Side-chain changes in a minibinder against RsfS

This site on the ribosomal silencing factor RsfS, from the Terrabacteria group, posed a problem of mixed chemistry. Aromatic and aliphatic side chains lay among charged groups and exposed loop backbone, so a binder had to cover greasy surface while paying for any polar atoms it took away from water.

Target sequence: MEINGEELARLITKAADDKKALDINILDLRGISILADYFVICSGKTEIQVKAIARAITGEVEEELDIELKRKEGMDQAKWVLLDYADVIVHIFQQEEREFYELERLWGDAKEVTWES

Starting 71-residue minibinder: MSEEEKRAIEKVYQDEALALILKFVKAVMEGASKEEIDKIGEEIQGIIDKLQPETKKFMSILFRLLLDKYQ

The two are predicted to dock like this:
């Protein structure tokens, strides 16, 4: 039922991977940023795939856990979708936008969490 | 001006906004005064206001998230 932020990030990653999300990265931000404990960052090739990844994540978390989604942004255009689960924030980009914004560079000191390959 | 040149200029402003966001985060984590933190926030908003609509939307969302977590 209740899980910690890393366990939540891993569940999210599994849901994203099931929808063939690209370049999935988990960043451990504890002690570095007030924004969250973890970021989960991934990409989709198209608007449709980004939306599918977001729906898979929100559906899986809702079905498996009683964790409130605090904020969902960007679904209309799906160039950069943000899902805010408080301790974990998910960023789903189309590939071009991920390369343009380089959000991961902002937390270059964050440790990457190894997840199932 | 070419599309590539316009995108490069926008990238510069977007990078400045992200750098200021990092400065904000570090100031909060280091226990800076509210006045110092608020001044950085004003700088972030000033850069965001200059961005093209799409980039402005994304940066505004990120900044609003940061403010919600800080406050």
């Amino acid at each position: 039922m209740e899980i910690n932020g890393e366990e939540l990030a891993r569940l999210i990653t599994k849901a994203a991977d099931d929808k063939k999300a690209l370049d999935i990265n988990i960043l451990d931000l504890r002690g570095i940023s007030i924004l969250a404990d973890y970021f989960v960052i991934c990409s989709g090739k198209t608007e449709i795939q980004v939306k599918a990844i977001a729906r898979a994540i929100t559906g899986e978390v809702e079905e498996e856990l009683d964790i409130e989604l605090k904020r969902k942004e960007g679904m209309d255009q799906a160039k950069w979708v943000l899902l805010d689960y408080a301790d974990v924030i998910v960023h789903i980009f189309q590939q071009e936008e991920r390369e343009f914004y380089e959000l991961e560079r902002l937390w270059g000191d964050a440790k990457e969490v190894t997840w199932e390959s | 001006m070419s599309e590539e040149e316009k995108r490069a200029i926008e990238k510069v402003y977007q990078d400045e906004a992200l750098a200021l966001i990092l400065k904000f985060v570090k100031a909060v984590m280091e226990g800076a005064s509210k006045e110092e933190i608020d001044k950085i926030g004003e700088e972030i908003q000033g850069i965001i206001d200059k961005l093209q609509p799409e980039t402005k939307k994304f940066m505004s969302i990120l900044f609003r998230l940061l403010l919600d977590k800080y406050q």

Every outcome here came from scoring the interface of a predicted structure, and nothing was measured. The binder met the target through helices 1 and 3. Each variant carried one change to the binder and was compared with the baseline, the best design up to that point.

1. E54I scored below the starting design and was dropped. In helix 3, the binder's E54 had rested against target K79 and formed a salt bridge with it, despite the like charge of target E97 nearby. With isoleucine, the complex could not be modelled reliably. Losing the charge pair may have contributed, but there were no trustworthy new contacts to confirm that.

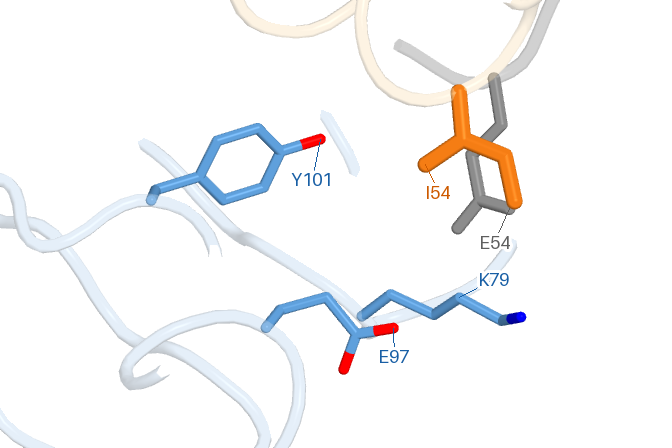
E54I near target K79, E97 and Y101, with the old side chain in gray, the new one in orange and target residues in blue. Throughout, dashed lines are the polar contacts of just the one model drawn; the text counts only contacts that most of the models share.

2. V25D improved predicted binding by a large margin and became the baseline. The valine in helix 1 had simply leaned on target S33. Aspartate kept that contact and hydrogen-bonded to target S33, W107 and the backbone of I34, while binder M59 picked up packing against target Y101. A short carboxylate probably suited this spot because it could accept hydrogen bonds from closely grouped loop donors, which valine could not do.

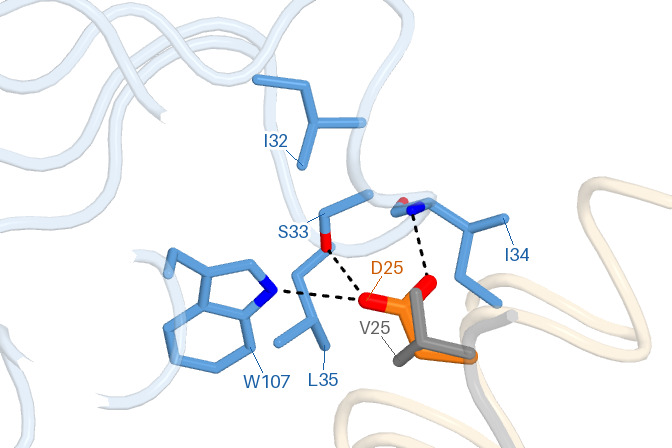
V25D with target I32, S33, I34, L35 and W107.

3. E10D left predicted binding unchanged and was not kept. Glutamate in helix 1 had lain against target F100, whereas aspartate, one methylene shorter, only grazed the ring. That bit of packing apparently contributed little.

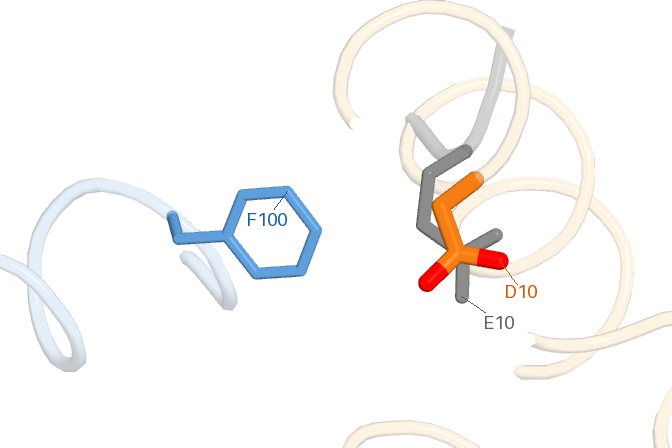
E10D beside target F100.

4. L22R was superior by the score and was carried forward. Leucine in helix 1 had packed against target W107. Arginine lay along target L106 and W107, hydrogen-bonded to the backbone of I32 and L106, and formed a salt bridge with D109. Its long stem seemed to preserve leucine's nonpolar role while its charged tip reached the target's oxygen atoms. The gain came even though binder K69 lost its hydrogen bond to the backbone of target A86.

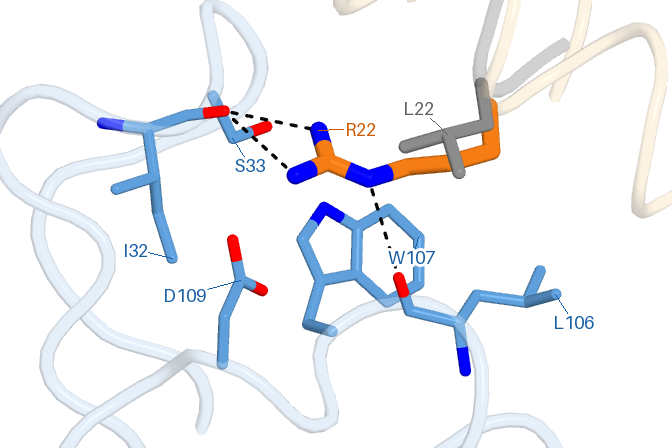
L22R among target I32, S33, L106, W107 and D109.

5. R7K scored level with the baseline, so arginine stayed. Near the start of helix 1, R7 had formed a salt bridge with target E96 and touched target F100. Lysine retained the positive charge but made no consistent contact, suggesting that those interactions were dispensable.

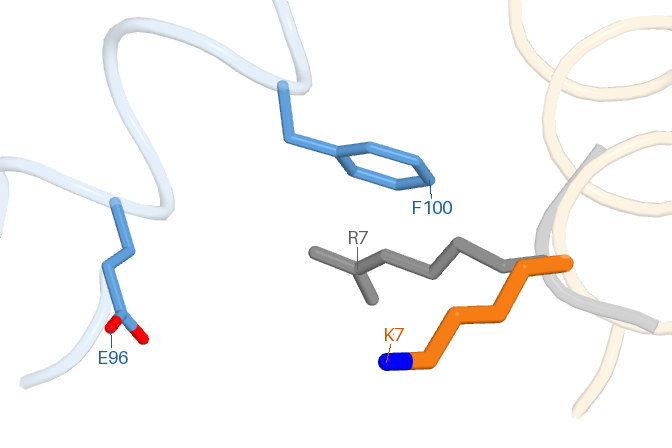
R7K with target E96 and F100.

6. R7M was predicted to bind about as well as the baseline and was set aside. Methionine removed the charge altogether and held on to neither E96 nor F100 of the target. This fitted the general tendency of exposed salt bridges to add little, since water competes for both partners.

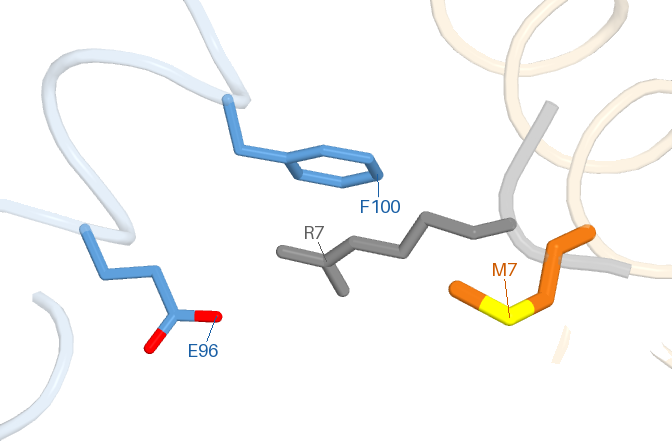
R7M near target E96 and F100.

7. Y70M made no appreciable difference to the score and was not adopted. At the end of helix 3, both tyrosine and methionine only brushed target I34. Elsewhere, binder K69 gained a salt bridge with target D84, and binder R64 no longer sat near the like charge of target R71, but these shifts brought no net benefit.

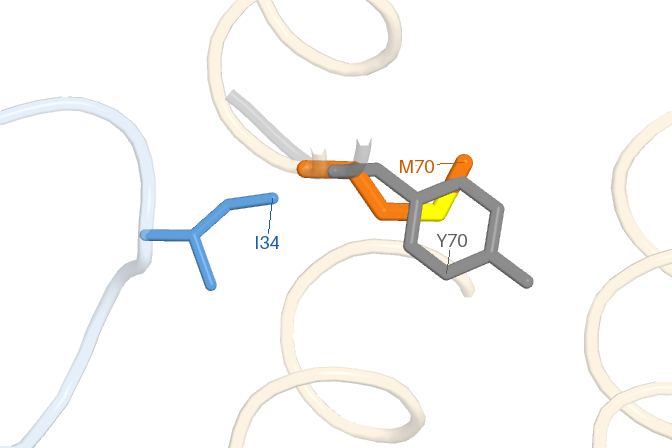
Y70M beside target I34.

8. T55Y left predicted binding about the same, and threonine was retained. This helix 3 residue had scarcely reached target Y101, while tyrosine packed against target F100. Binder K69 regained its hydrogen bond to the backbone of target A86, and binder R64 was no longer near target R71. Binder E54, however, lost its packing and salt bridge with target K79. Either gains and losses cancelled, or that bridge alone did not account for the E54I result.

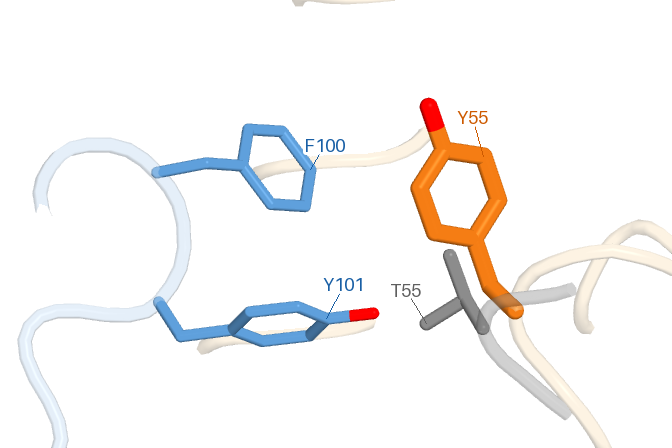
T55Y with target F100 and Y101.

9. L18K was comparable to the baseline by the score and was not kept. Like leucine, lysine in helix 1 packed against target L106, and it added a hydrogen bond to the backbone of target Y101. Binder T55, F58 and I61 gained contacts with target Y101, F93 and W80, respectively, while binder M59 lost touch with target Y101. The new hydrogen bond may only have repaid the cost of partly burying a charge.

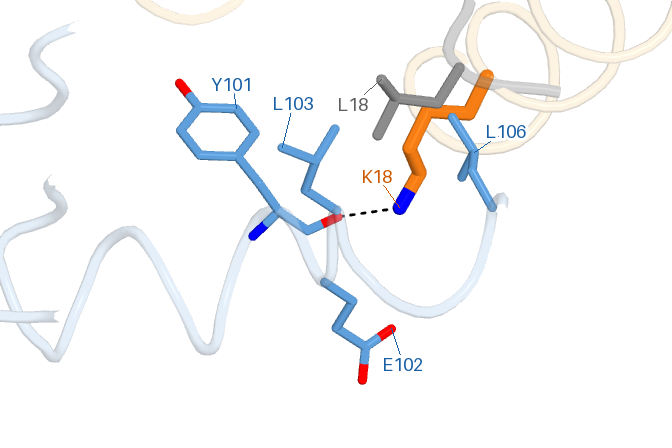
L18K among target Y101, E102, L103 and L106.

10. D25Y scored far below the baseline and was rejected. It removed the helix 1 carboxylate that had bonded to target S33, W107 and the backbone of I34, and no dependable bound arrangement emerged. Since valine had allowed a modelled complex without those bonds, the bulk of tyrosine was probably an added problem.

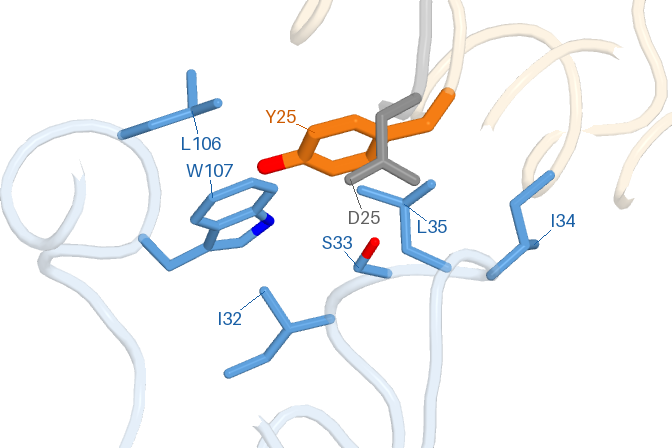
D25Y with target I32, S33, I34, L35, L106 and W107.

11. F58D was expected to be a stronger binder and became the baseline. Phenylalanine in helix 3 had packed against target W80. Aspartate touched both W80 and Y101 of the target and hydrogen-bonded to the latter. Binder T55 and M59 also gained packing against target Y101 and W80, respectively, and binder R64 no longer lay close to target R71. Aromatic patches can contain polar groups, and a small acceptor plausibly satisfied the tyrosine hydroxyl while leaving room for its neighbours to settle.

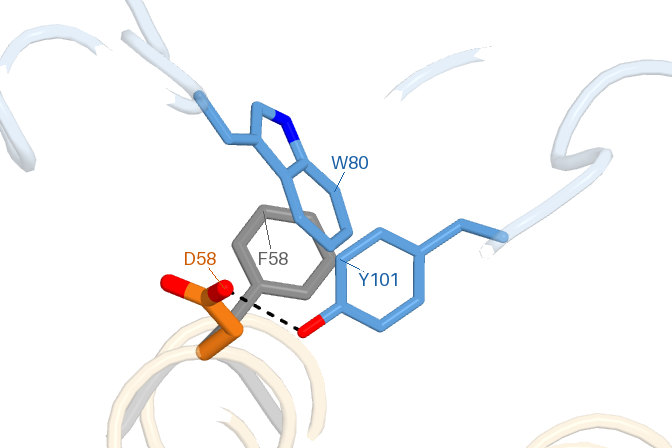
F58D beside target W80 and Y101.

12. Q14V was predicted to bind better and was carried forward. Both side chains packed from helix 1 against target F100 and Y101, so the contacts alone did not explain the gain. Valine may have covered the rings without burying a polar amide. Elsewhere, binder R7 lost its bridge to target E96 and binder M59 its contact with target W80. Among like charges, binder K11 came near target R105, while binder E54 parted from target E97.

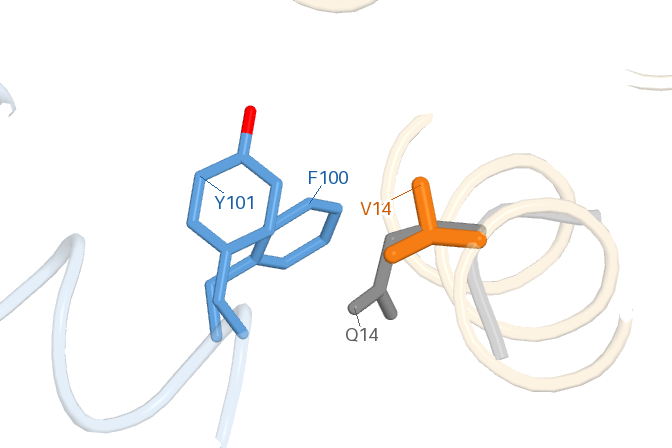
Q14V with target F100 and Y101.

13. E10M scored about the same as the baseline, and glutamate stayed. Both residues made only glancing contact with target F100, so a more hydrophobic side chain found little to cover from this part of helix 1. The salt bridge between binder R7 and target E96 returned without evident benefit.

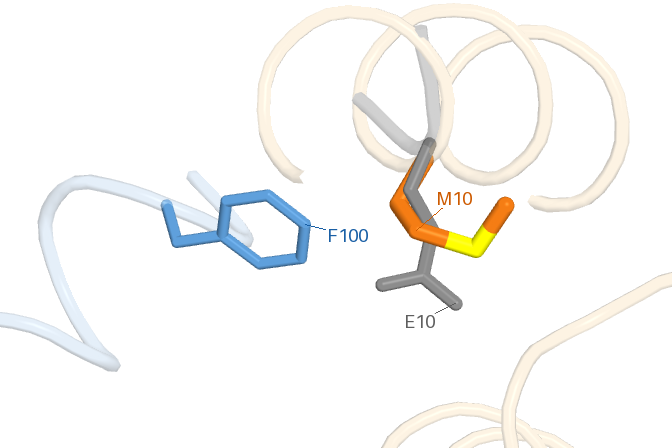
E10M near target F100.

14. R7W left predicted binding unchanged and was not adopted. Tryptophan rested against target F100 as arginine had, and binder K69 gained a salt bridge with target D84. With charged, aliphatic and aromatic replacements all neutral, binder position 7 appeared permissive.

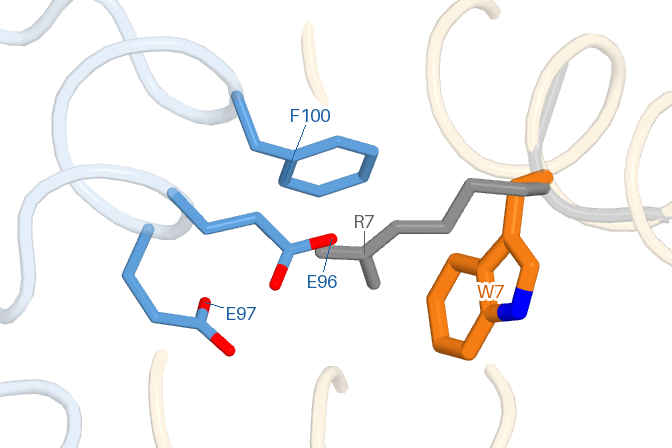
R7W with target E96, E97 and F100.

15. L65R was inferior by the score and was discarded. Leucine in helix 3 had nestled against target L35 and I89. Arginine kept those contacts, added packing and a salt bridge with target D84, and hydrogen-bonded to the backbone of target L35 and A86. A likely reading was that these extra interactions failed to repay the cost of stripping water from a charged group in a largely hydrophobic spot.

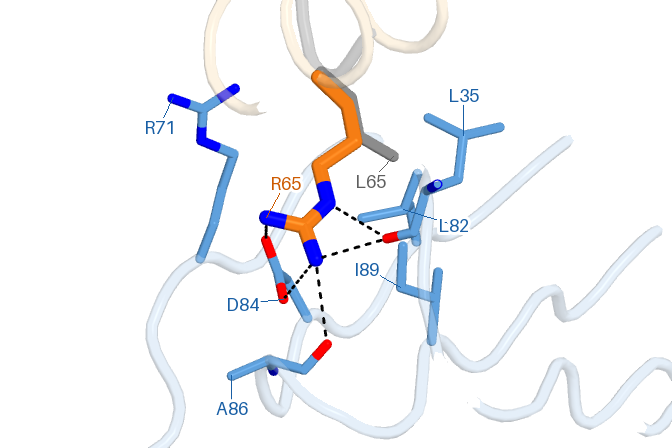
L65R among target L35, R71, L82, D84, A86 and I89.

16. M29V scored on a par with the baseline, which kept methionine. From helix 1, M29 had stretched across target G31, I32, S33 and I34, whereas valine reached only S33. The contacts did not explain why so much coverage was expendable, although holding a flexible methionine still carries a cost of its own.

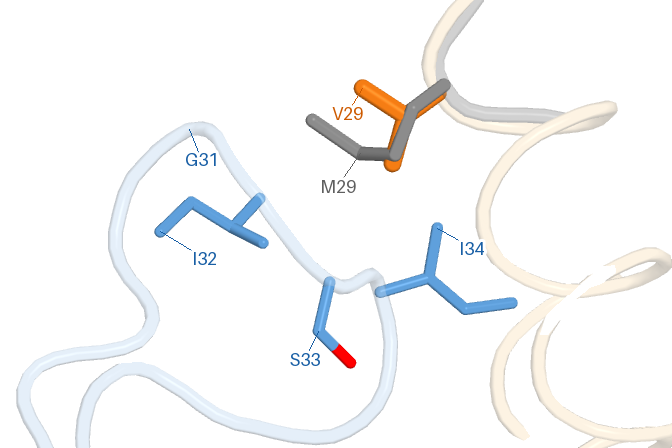
M29V with target G31, I32, S33 and I34.

17. D15E was predicted to bind neither better nor worse and was not kept. Aspartate in helix 1 had formed a salt bridge with target R105 while sitting near the like charge of target E102. Glutamate lost the bridge and stayed near E102. Binder K11 shifted its hydrogen bond from the backbone of target F100 to that of E99 and was no longer near target R105, which may have compensated.

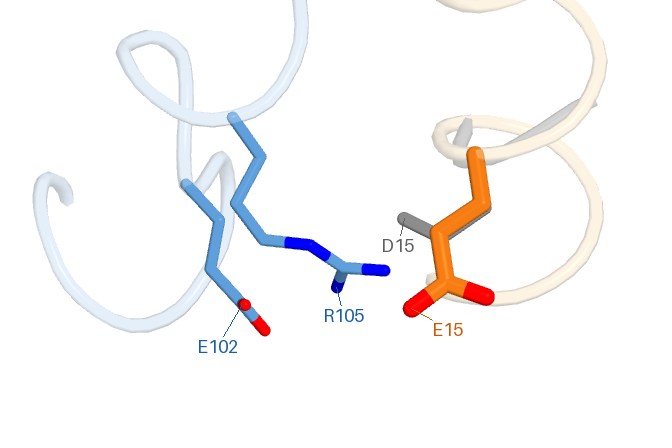
D15E near target E102 and R105.

18. L66A left the score essentially unchanged, and leucine was retained. In helix 3, L66 had packed against target I34 and L35, which alanine hardly reached. Neighbouring binder residues also touched that loop and perhaps made the larger side chain redundant.

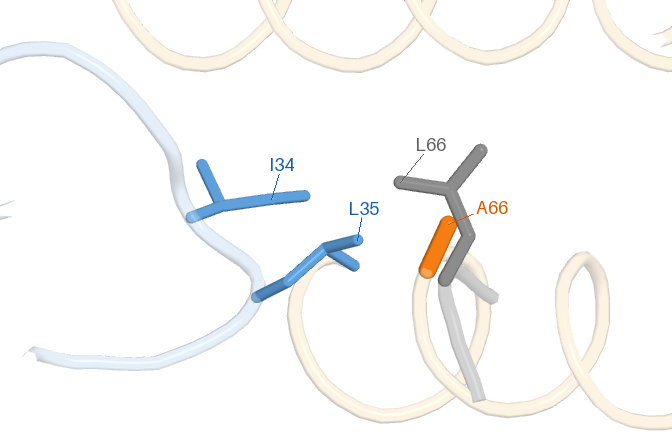
L66A beside target I34 and L35.

The best design overall was variant 12, which combined V25D, L22R, F58D and Q14V. It scored far above the start, and its interface was predicted with confidence.

Final sequence: MSEEEKRAIEKVYVDEALALIRKFDKAVMEGASKEEIDKIGEEIQGIIDKLQPETKKDMSILFRLLLDKYQ

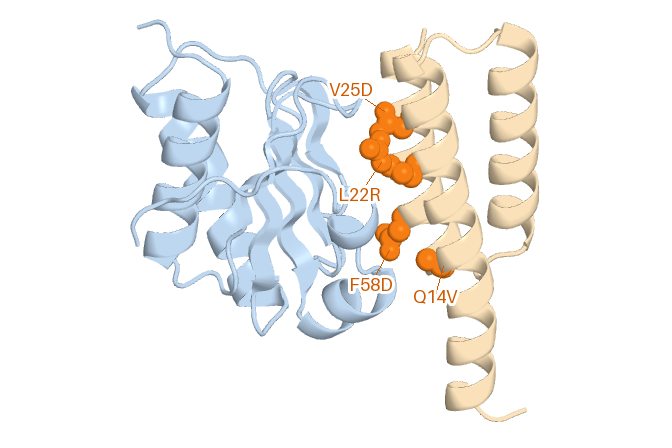
The whole final complex, with the target in pale blue, the binder in pale orange and side chains that differ from the start as orange spheres.

Against this target, the predictions favored well-placed polar groups supported by nonpolar packing. The clearest preference was for aspartate at binder position 25, accepting hydrogen bonds from target S33, W107 and the I34 backbone. Arginine was favored at position 22, reaching the target's backbone oxygens and D109. The target's aromatic patch of W80, F100 and Y101 was best served by a small acceptor at binder position 58 and a compact hydrophobe at 14. Binder positions 7, 10, 15, 18, 29, 55, 66 and 70 tolerated the single changes tried. The predictions argued against a bulky aromatic at 25, isoleucine in place of glutamate at 54, and arginine in place of leucine at 65, where plain hydrophobic packing scored above a richer set of polar contacts.